# Reading a nanobody interface, one swap at a time

The binder is a nanobody, a single antibody domain that reaches its target mainly through three loops, CDR1, CDR2 and CDR3. The target is a HEPN domain-containing protein from Bacteroidota.

Target sequence: MTILEHIHWWKEDALRSWETAVFNKDGKQYVFSLFAFHLTIEKLLKAIWIKDNNAEYPPRTHDLTILYNQTDLDLPNGWYDYLGTINEWNIEGRYPDYKLKIYKRASAEYLGEHFIKLTALKDLLISKIDS

Starting nanobody: QVQLVESGGGLVQAGGSLRLSCAASGSIGRIDIMGWYRQAPGKQRELVAAITLLGTTDYADSVKGRFTLSRDNAKNTVYLQMNSLKPEDTAVYYCNVYADSEYWGQGTQVTVSS

In silico complex, binder last:
Amino acid sequence: MTILEHIHWWKEDALRSWETAVFNKDGKQYVFSLFAFHLTIEKLLKAIWIKDNNAEYPPRTHDLTILYNQTDLDLPNGWYDYLGTINEWNIEGRYPDYKLKIYKRASAEYLGEHFIKLTALKDLLISKIDS
Amino acid sequence: QVQLVESGGGLVQAGGSLRLSCAASGSIGRIDIMGWYRQAPGKQRELVAAITLLGTTDYADSVKGRFTLSRDNAKNTVYLQMNSLKPEDTAVYYCNVYADSEYWGQGTQVTVSS
Repeated sequence: MTILEHIHWWKEDALRSWETAVFNKDGKQYVFSLFAFHLTIEKLLKAIWIKDNNAEYPPRTHDLTILYNQTDLDLPNGWYDYLGTINEWNIEGRYPDYKLKIYKRASAEYLGEHFIKLTALKDLLISKIDS
Repeated sequence: QVQLVESGGGLVQAGGSLRLSCAASGSIGRIDIMGWYRQAPGKQRELVAAITLLGTTDYADSVKGRFTLSRDNAKNTVYLQMNSLKPEDTAVYYCNVYADSEYWGQGTQVTVSS
């Protein structure tokens, strides 16, 4: 695959994760919705990483701030801090007491609070990919 | 400094209309989200409507079909057109802006009499 084909693949895979996140939110599977929203942002950041570094293979991390710091993005501090919040939704490899904290936090109200911010961030990152 | 100037609140009879506006001024840069929250006495603050820079909107279920949110990006201003007002819409309405940071207006009272 070319660099452009890699960027396209990550962007399209992010959009699939977005649809999964929305499907789970609507189906009241809030923990899985938050996890899929994290995957969406991770995959968009990987697409931007490939574009900015002109390289095929982004880091094998799930930490959004690590990915961001290796891009040419210059987001306002509010969005940067929000990446830290989204990082908390990745429950892969976490112990049960951490997962339980996320299960207690994940609600219709919590998803409703975050959905417009996630939408705005998704659109912002897509615009950086397409520029 | 960033300033949010809210206007358009007041007293209106049920079934009436009001239009809220909020203009953001100062060294604010790109504004990614603008919107309105409300808080009635004894209740938690709740989202009413929010709009992204690209025009995607999110409305509380209780206001869908009655309220319309729009933004003028050139003026950094958000408008909330509130139609078919009900006594349940009585609250302090707060402008909210998400930019380099999150900013809140002072609030404007909307009172809907029966």

Both chains are numbered sequentially from their first residue. Structures and binding outcomes alike are computed here; nothing has been measured.

The site on the target has two parts. One is a short stretch from L75 to Y82, where a loop runs into a helix. The other is the face of a long helix, from A108 to S127. The surface is mixed: W79, F115, I116 and A120 offer greasy contact, E109, E113 and D123 carry negative charge, and K117 carries positive charge.

In the starting design, CDR1 places D32 against the target's W79, with a hydrogen bond, and I33 against I116, K117 and A120. CDR2 lies along the long helix through A50, T52, L54 and T56. In CDR3, Y98 touches W79 and K117 and hydrogen-bonds to the backbone of G78.

Each variant below changes the parent, meaning the best design so far. The starting design is the first parent. Try to guess each answer before reading on.

## Y98W + S101Y

What if two CDR3 residues become larger aromatics, Y98 a tryptophan and S101 a tyrosine? Predicted binding is improved, and this variant becomes the parent. Y98 had touched the target's W79 and K117 and hydrogen-bonded to the backbone of G78. W98 gives up that bond but lies against G78, W79, Y82 and K117. Y101 only grazes N77, where S101 had no steady contact. The wider aromatic surface of W98 may be what helps, though the swaps were made together.

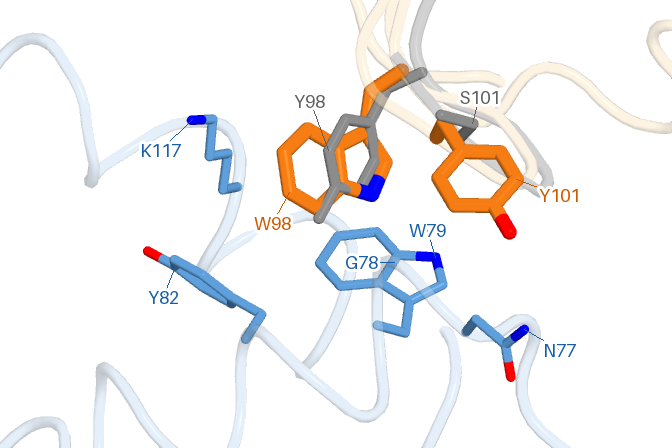
Y98W + S101Y beside target residues N77, G78, W79, Y82 and K117, with the old side chains gray, the new ones orange and the target blue. Here and below, any dashes link polar atoms that lie close in one sampled model; some don't hold up in repeat predictions, and the text doesn't count them.

## I33A + T57I + D58T

Now CDR1 trades I33 for a small alanine, while CDR2 takes T57I and D58T. Does the interface gain or lose? Predicted binding is improved again, and the parent changes. I33 had rested on the target's I116, K117 and A120; A33 just brushes I116 and A120. I57, like T57, has no steady contact, while position 58 moves from I116 to F115. Elsewhere, the binder's Y37 and Q44 gain contacts with G112, E113 and E109. Perhaps a smaller residue 33 lets the framework sit closer, but nothing here separates the three swaps.

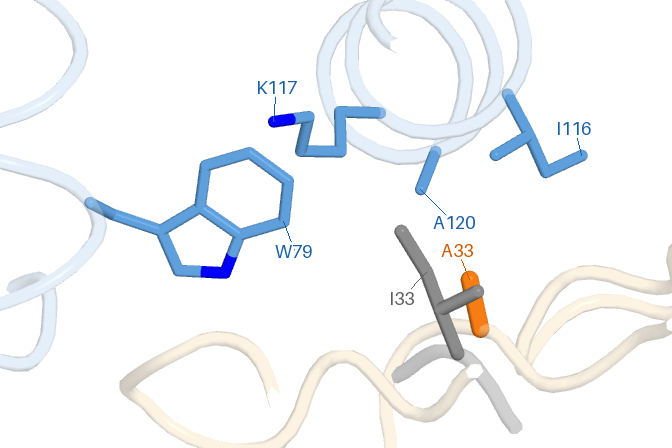
I33A in CDR1, with target residues W79, I116, K117 and A120.

## R30I

What does a greasy isoleucine do in place of the charged R30 in CDR1? Predicted binding is reduced, so the parent stays. R30 had made only light contact with the target's P76, W79 and L124. I30 forms a hydrogen bond to N77 through its own backbone, and D32 gains one to N77 as well. Against that, D100 loses its hydrogen bond to the backbone of G78, and Y37 and Y101 lose contacts with E113 and G78. Those losses may outweigh the gains.

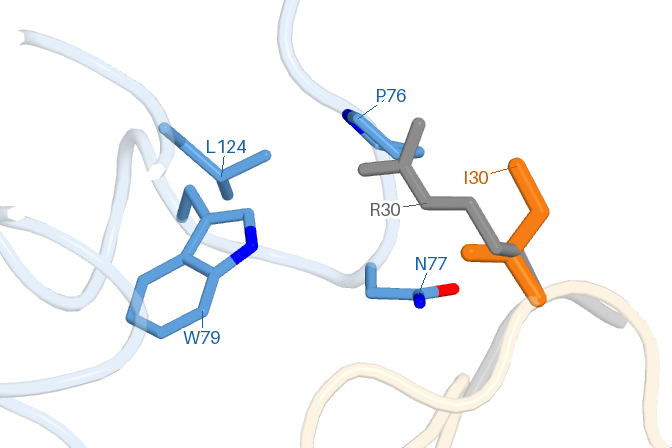
R30I in CDR1, with target residues P76, N77, W79 and L124.

## R30K + A50V + Y101W

Three swaps arrive together: R30K in CDR1, A50V in CDR2 and Y101W in CDR3. Can the parent absorb them? Predicted binding is much reduced, and the parent is kept. In the parent, A50 sits against the target's I116, while Y101 touches G78 and hydrogen-bonds to D81. For the variant, the model cannot settle on a way of docking, so there are no new contacts to compare. Which swap is to blame stays open.

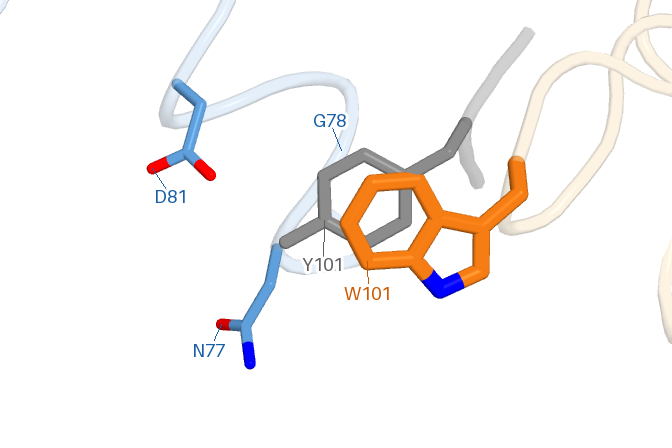
Y101W in CDR3, with target residues N77, G78 and D81.

## G29S + A99N + Y101Q

Suppose G29 in CDR1 becomes serine, and in CDR3 A99 becomes asparagine and Y101 glutamine. What then? Predicted binding is improved, and the parent changes. On contacts alone this is surprising. Q101 loses Y101's touch on the target's G78 and its hydrogen bond to D81, and positions 29 and 99 have no steady contact before or after. The one listed gain is W98 lying against G78 again. The contacts do not really explain the result.

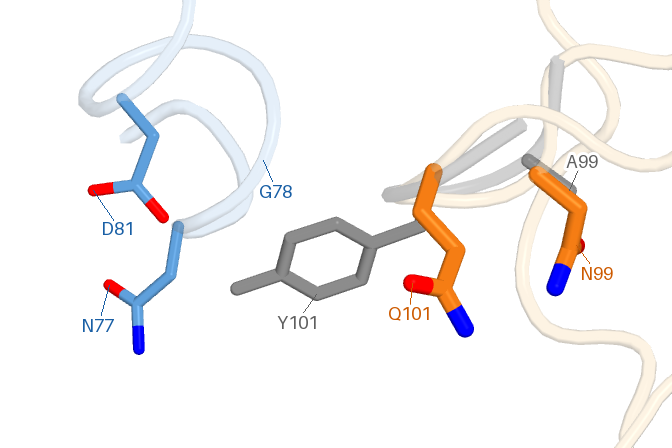
A99N + Y101Q in CDR3, with target residues N77, G78 and D81.

## L53G

What happens when L53, in CDR2, is cut back to glycine? Predicted binding is improved, and since this swap was made alone, the credit is its own. The variant becomes the parent. L53 had merely skimmed the target's L124, and G53 has no steady contact at all. The leucine was probably adding little: a greasy side chain with so slight a contact has little to offer.

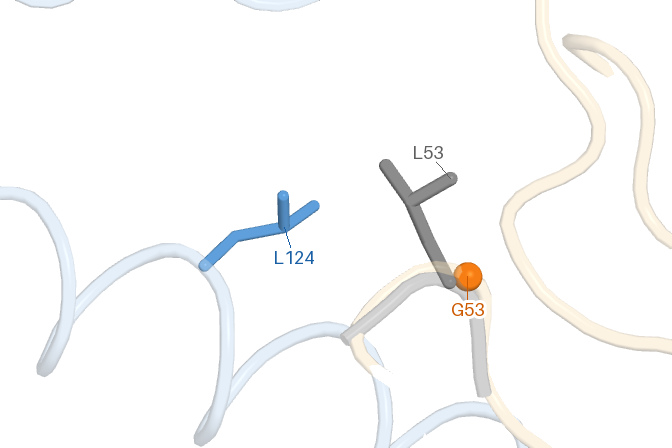
L53G in CDR2, with target residue L124.

## D32T

Could threonine, still polar but uncharged, stand in for D32 in CDR1? Predicted binding is much reduced, and the parent stays. D32 both touches the target's W79 and hydrogen-bonds to it; T32 keeps the touch and loses the bond. Contacts from R45 to E109, W98 to G78 and D100 to P76 disappear too. As a lone swap, this points clearly at D32, and the missing hydrogen bond is the likeliest reason.

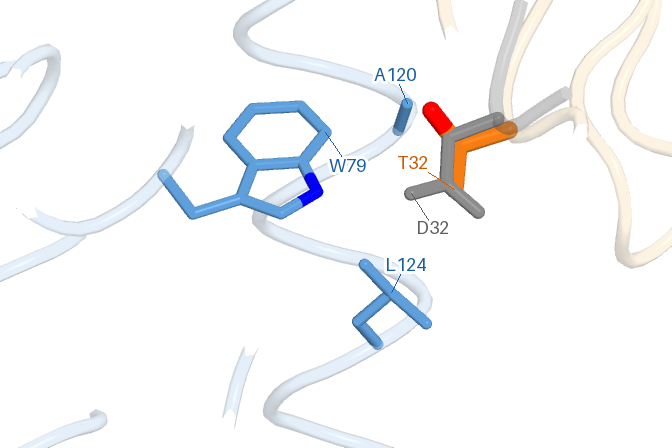
D32T in CDR1, with target residues W79, A120 and L124.

## D32Y + T56Q

What if D32 becomes a large tyrosine instead, with T56Q alongside in CDR2? Predicted binding is much reduced, and the parent remains. Y32 reaches more of the target, touching P76, W79 and L124, yet the hydrogen bond to W79 is gone. Q56 keeps both of T56's contacts, with T119 and D123. Y37 also loses its contacts with G112. Extra aromatic surface apparently does not make up for the lost polar contact, although T56Q could contribute.

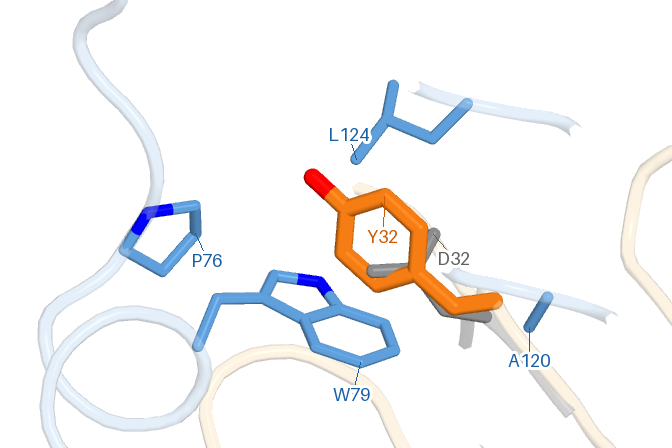
D32Y in CDR1, with target residues P76, W79, A120 and L124.

## R30Q + T52S

Here R30 in CDR1 becomes an uncharged glutamine, and T52 in CDR2 loses a methyl group to become serine. Are these gentle changes? The model says not: predicted binding is much reduced, and the parent holds. R30 had rested on the target's P76; Q30 has no steady contact. T52 had touched I116, T119 and A120 and hydrogen-bonded to D123, whereas S52 keeps only A120 and the bond. Less contact from both side chains may explain the drop, but their shares cannot be told apart.

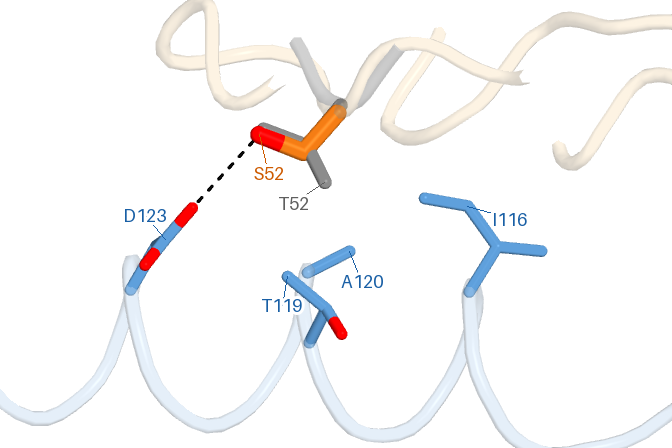
T52S in CDR2, with target residues I116, T119, A120 and D123.

## T52S + W98F

T52S returns, this time with W98F in CDR3. Does a smaller aromatic ring serve as well? Predicted binding is much reduced, so the parent is unchanged. S52 again keeps its hydrogen bond to the target's D123 but loses touch with I116 and T119. F98 still meets W79 and K117 but no longer G78 or Y82. Both residues shrink and both cover less of the target, a plausible cause that the pair must share.

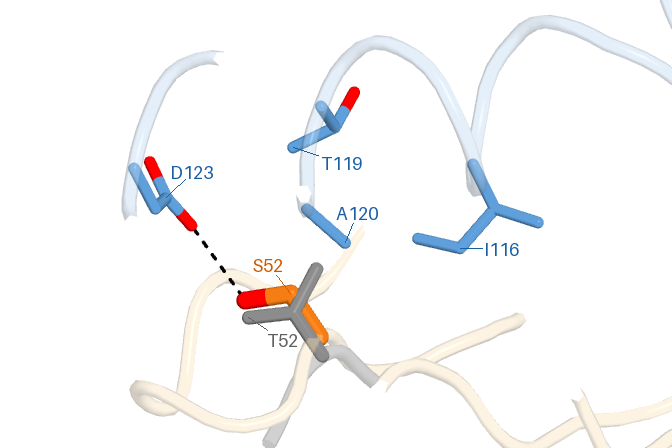
T52S in CDR2, with target residues I116, T119, A120 and D123.

## T58D + N99A

This variant puts back two earlier residues, aspartate at 58 in CDR2 and alanine at 99 in CDR3. Does the present parent tolerate them? Predicted binding is much reduced, and the parent stays. D58 still touches the target's F115, as T58 did, and A99 now grazes W79. Meanwhile Y37 loses its contacts with G112, and R30 leaves P76. A negative charge beside greasy F115 may be a poor match, though N99A may matter as well.

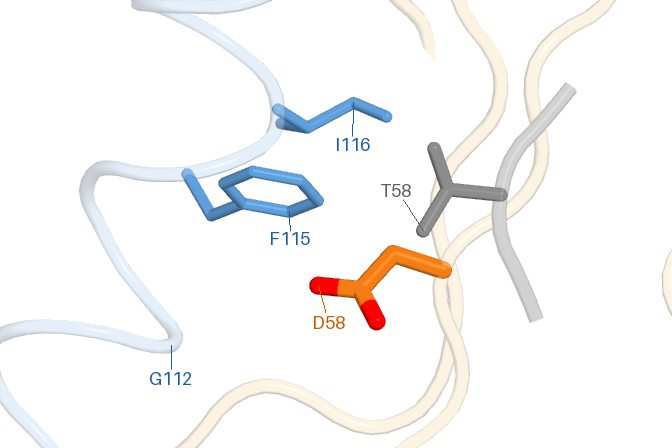
T58D in CDR2, with target residues G112, F115 and I116.

## T52I + L54V + E102Q

What if CDR2 takes T52I and L54V while CDR3 takes E102Q? Predicted binding is much reduced, and the parent is kept. In the parent, T52 hydrogen-bonds to the target's D123, L54 lies against D123 and L124, and E102 forms a salt bridge with K117. Isoleucine cannot make a side-chain hydrogen bond, and glutamine carries no charge, so both polar links are at risk. The variant has no reliable docked structure, however, so its actual contacts are unknown.

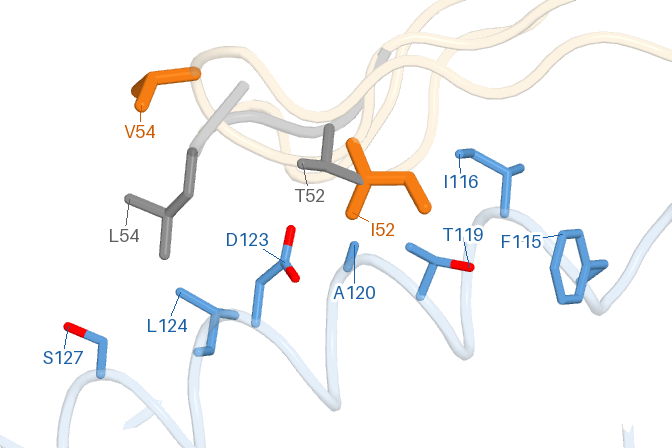
T52I + L54V laid onto the parent's pose, with target residues F115, I116, T119, A120, D123, L124 and S127.

## R30K + L54R + W98F

Next come R30K in CDR1, L54R in CDR2 and W98F in CDR3. Would a new positive charge at 54 find a partner in the target's D123? Predicted binding is much reduced, and the parent stands. In the parent, L54 touches D123 and L124, R30 touches P76, and W98 spans G78, W79, Y82 and K117. No trustworthy placement emerges for the variant, so whether R54 meets D123 cannot be said, nor which swap does the harm.

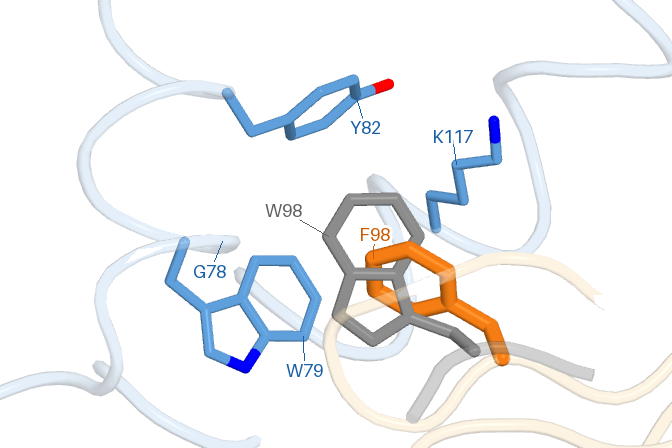
W98F in CDR3, with target residues G78, W79, Y82 and K117.

## T58R + D100W + E102Q

Can CDR3 take a bulky tryptophan at D100, with E102Q beside it and T58R in CDR2? Predicted binding is much reduced, and the parent remains. W100 touches the target's N77, G78 and W79 but loses D100's hydrogen bonds to the backbone of N77 and G78. Q102 barely meets K117, the former salt-bridge partner, and R58 lies near K122, which has the same charge. Lost polar contacts and added repulsion both fit the result, without ranking the three swaps.

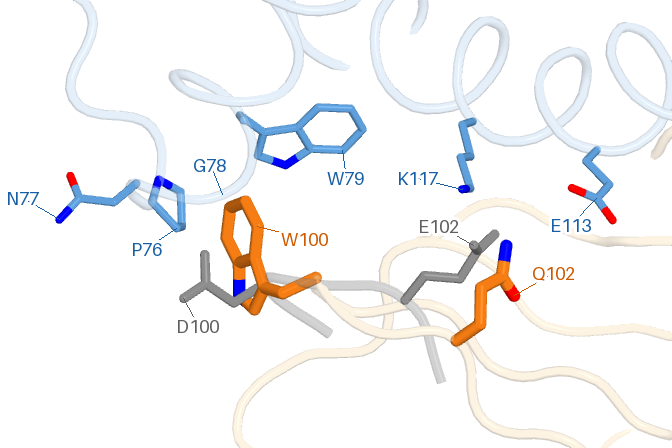
D100W + E102Q in CDR3, with target residues P76, N77, G78, W79, E113 and K117.

## A33I + T58S + W98F

What if isoleucine returns at 33 in CDR1, with T58S in CDR2 and W98F in CDR3? Predicted binding is much reduced, and the parent is unchanged. I33 recovers its contacts with the target's I116, K117 and A120. But S58 only skims F115 and I116, F98 again misses G78 and Y82, and Y37 loses its contacts with G112 and E113. More greasy contact at 33 evidently does not offset the rest.

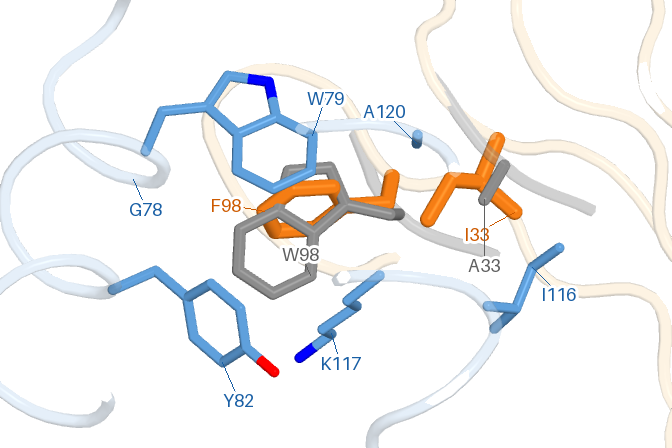
A33I + W98F, with target residues G78, W79, Y82, I116, K117 and A120.

## I51K + W98V

How does the site respond to valine, with no aromatic ring, at 98 in CDR3, together with I51K in CDR2? Predicted binding is much reduced, and the parent stays. V98 touches the target's W79 and K117 but not G78 or Y82. K51 loses I51's faint contact with I116, and R45 loses its links to E109 and E113. D100 and E102 pick up some contacts, seemingly not enough. The smaller side chain at 98 is a likely factor, but not an isolated one.

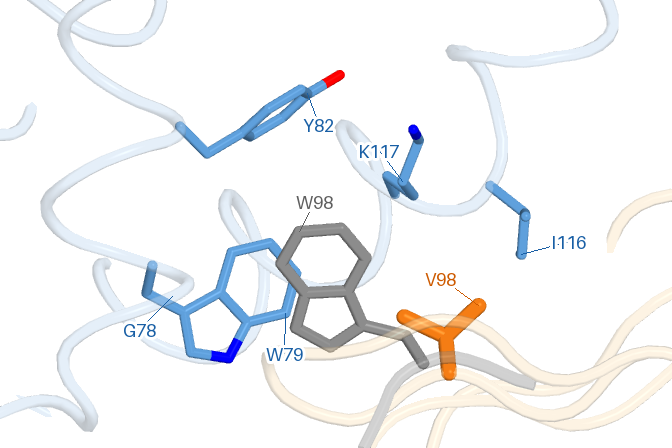
W98V in CDR3, with target residues G78, W79, Y82, I116 and K117.

## D32N + D100N

Asparagine is close to aspartate in size but has no charge. Can it replace both D32 in CDR1 and D100 in CDR3? Predicted binding is much reduced, and the parent is kept. N32 still touches the target's W79 without the hydrogen bond. N100 just grazes N77 and G78, where D100 had hydrogen bonds to their backbones. With size nearly constant, the lost negative charge is a reasonable suspect at both positions.

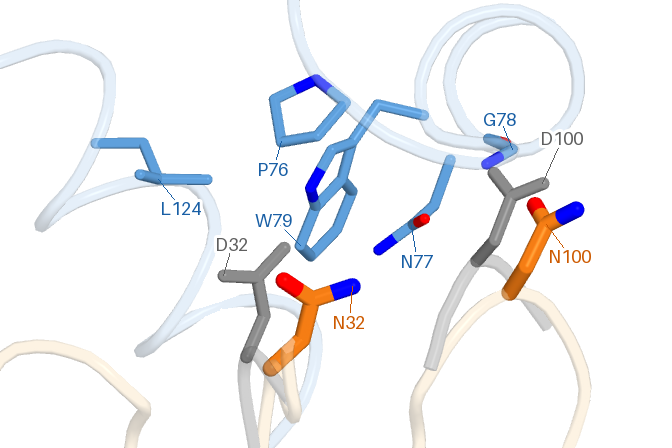
D32N + D100N, with target residues P76, N77, G78, W79 and L124.

## T52K + D100L + E102K

Finally, what if T52K in CDR2 joins D100L and E102K in CDR3? Predicted binding is much reduced, and the parent stays. The parent's T52 and D100 each hydrogen-bond to the target, and E102 pairs with K117. A lysine at 102 would set positive charge against positive charge. The model finds no dependable docking for this variant, so that remains an inference, and the three swaps cannot be separated.

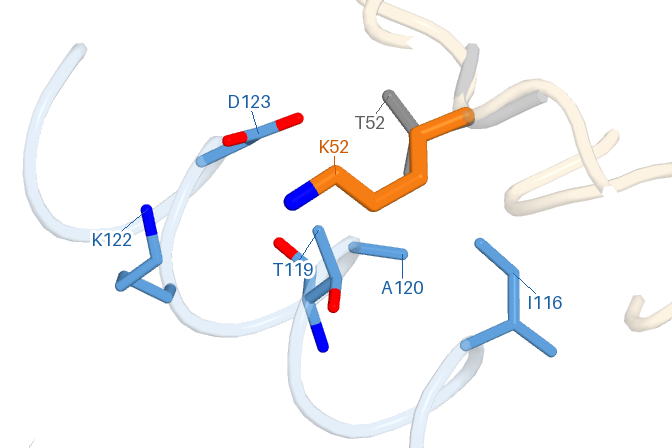
T52K laid onto the parent's pose, with target residues I116, T119, A120, K122 and D123.

## The best design

The best design is therefore the L53G variant, which also carries the swaps accepted before it. Compared with the start, its predicted binding is much improved.

Final nanobody: QVQLVESGGGLVQAGGSLRLSCAASGSISRIDAMGWYRQAPGKQRELVAAITGLGTITYADSVKGRFTLSRDNAKNTVYLQMNSLKPEDTAVYYCNVWNDQEYWGQGTQVTVSS

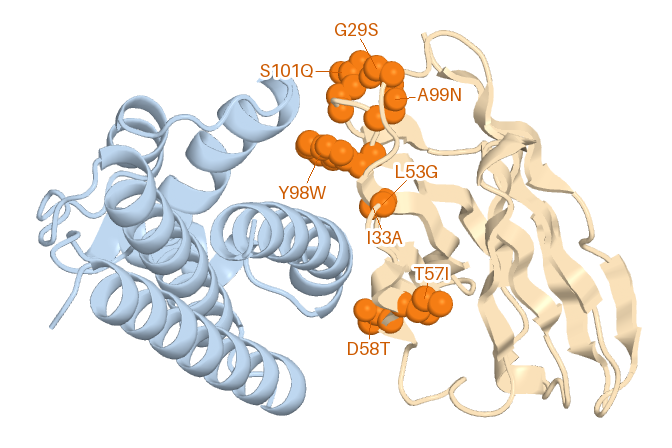
The whole final complex, with the target pale blue, the binder pale orange and the side chains that differ from the start shown as orange spheres.

## What this target wants from a binder

The predictions favor an aspartate at 32, touching W79 and hydrogen-bonded to it. Threonine, tyrosine and asparagine all lose that bond and all fare much worse, and threonine does so alone. This is the firmest lesson.

At 98, they favor a broad aromatic that covers G78, W79, Y82 and K117. Tryptophan arrived in an improved pair, and every variant with phenylalanine or valine there does much worse, though always with other swaps. At 52, threonine suits the site by combining a hydrogen bond to D123 with contact along the long helix; serine, isoleucine and lysine all appear in much weaker variants, again never alone.

Negative charge looks useful at 100, facing the backbone of N77 and G78, and at 102, facing K117. At 30, arginine is the safer choice: isoleucine alone is worse, and lysine and glutamine appear only in poor combinations. A small neutral threonine at 58 and alanine at 33 belong to the best design, but their separate effects are untested.

What to avoid, on these predictions, is giving up a polar contact for bulk, shrinking the side chain at 98, or placing positive charge near K117 and K122. Nor is more contact always better: trimming L53 to glycine helps by itself.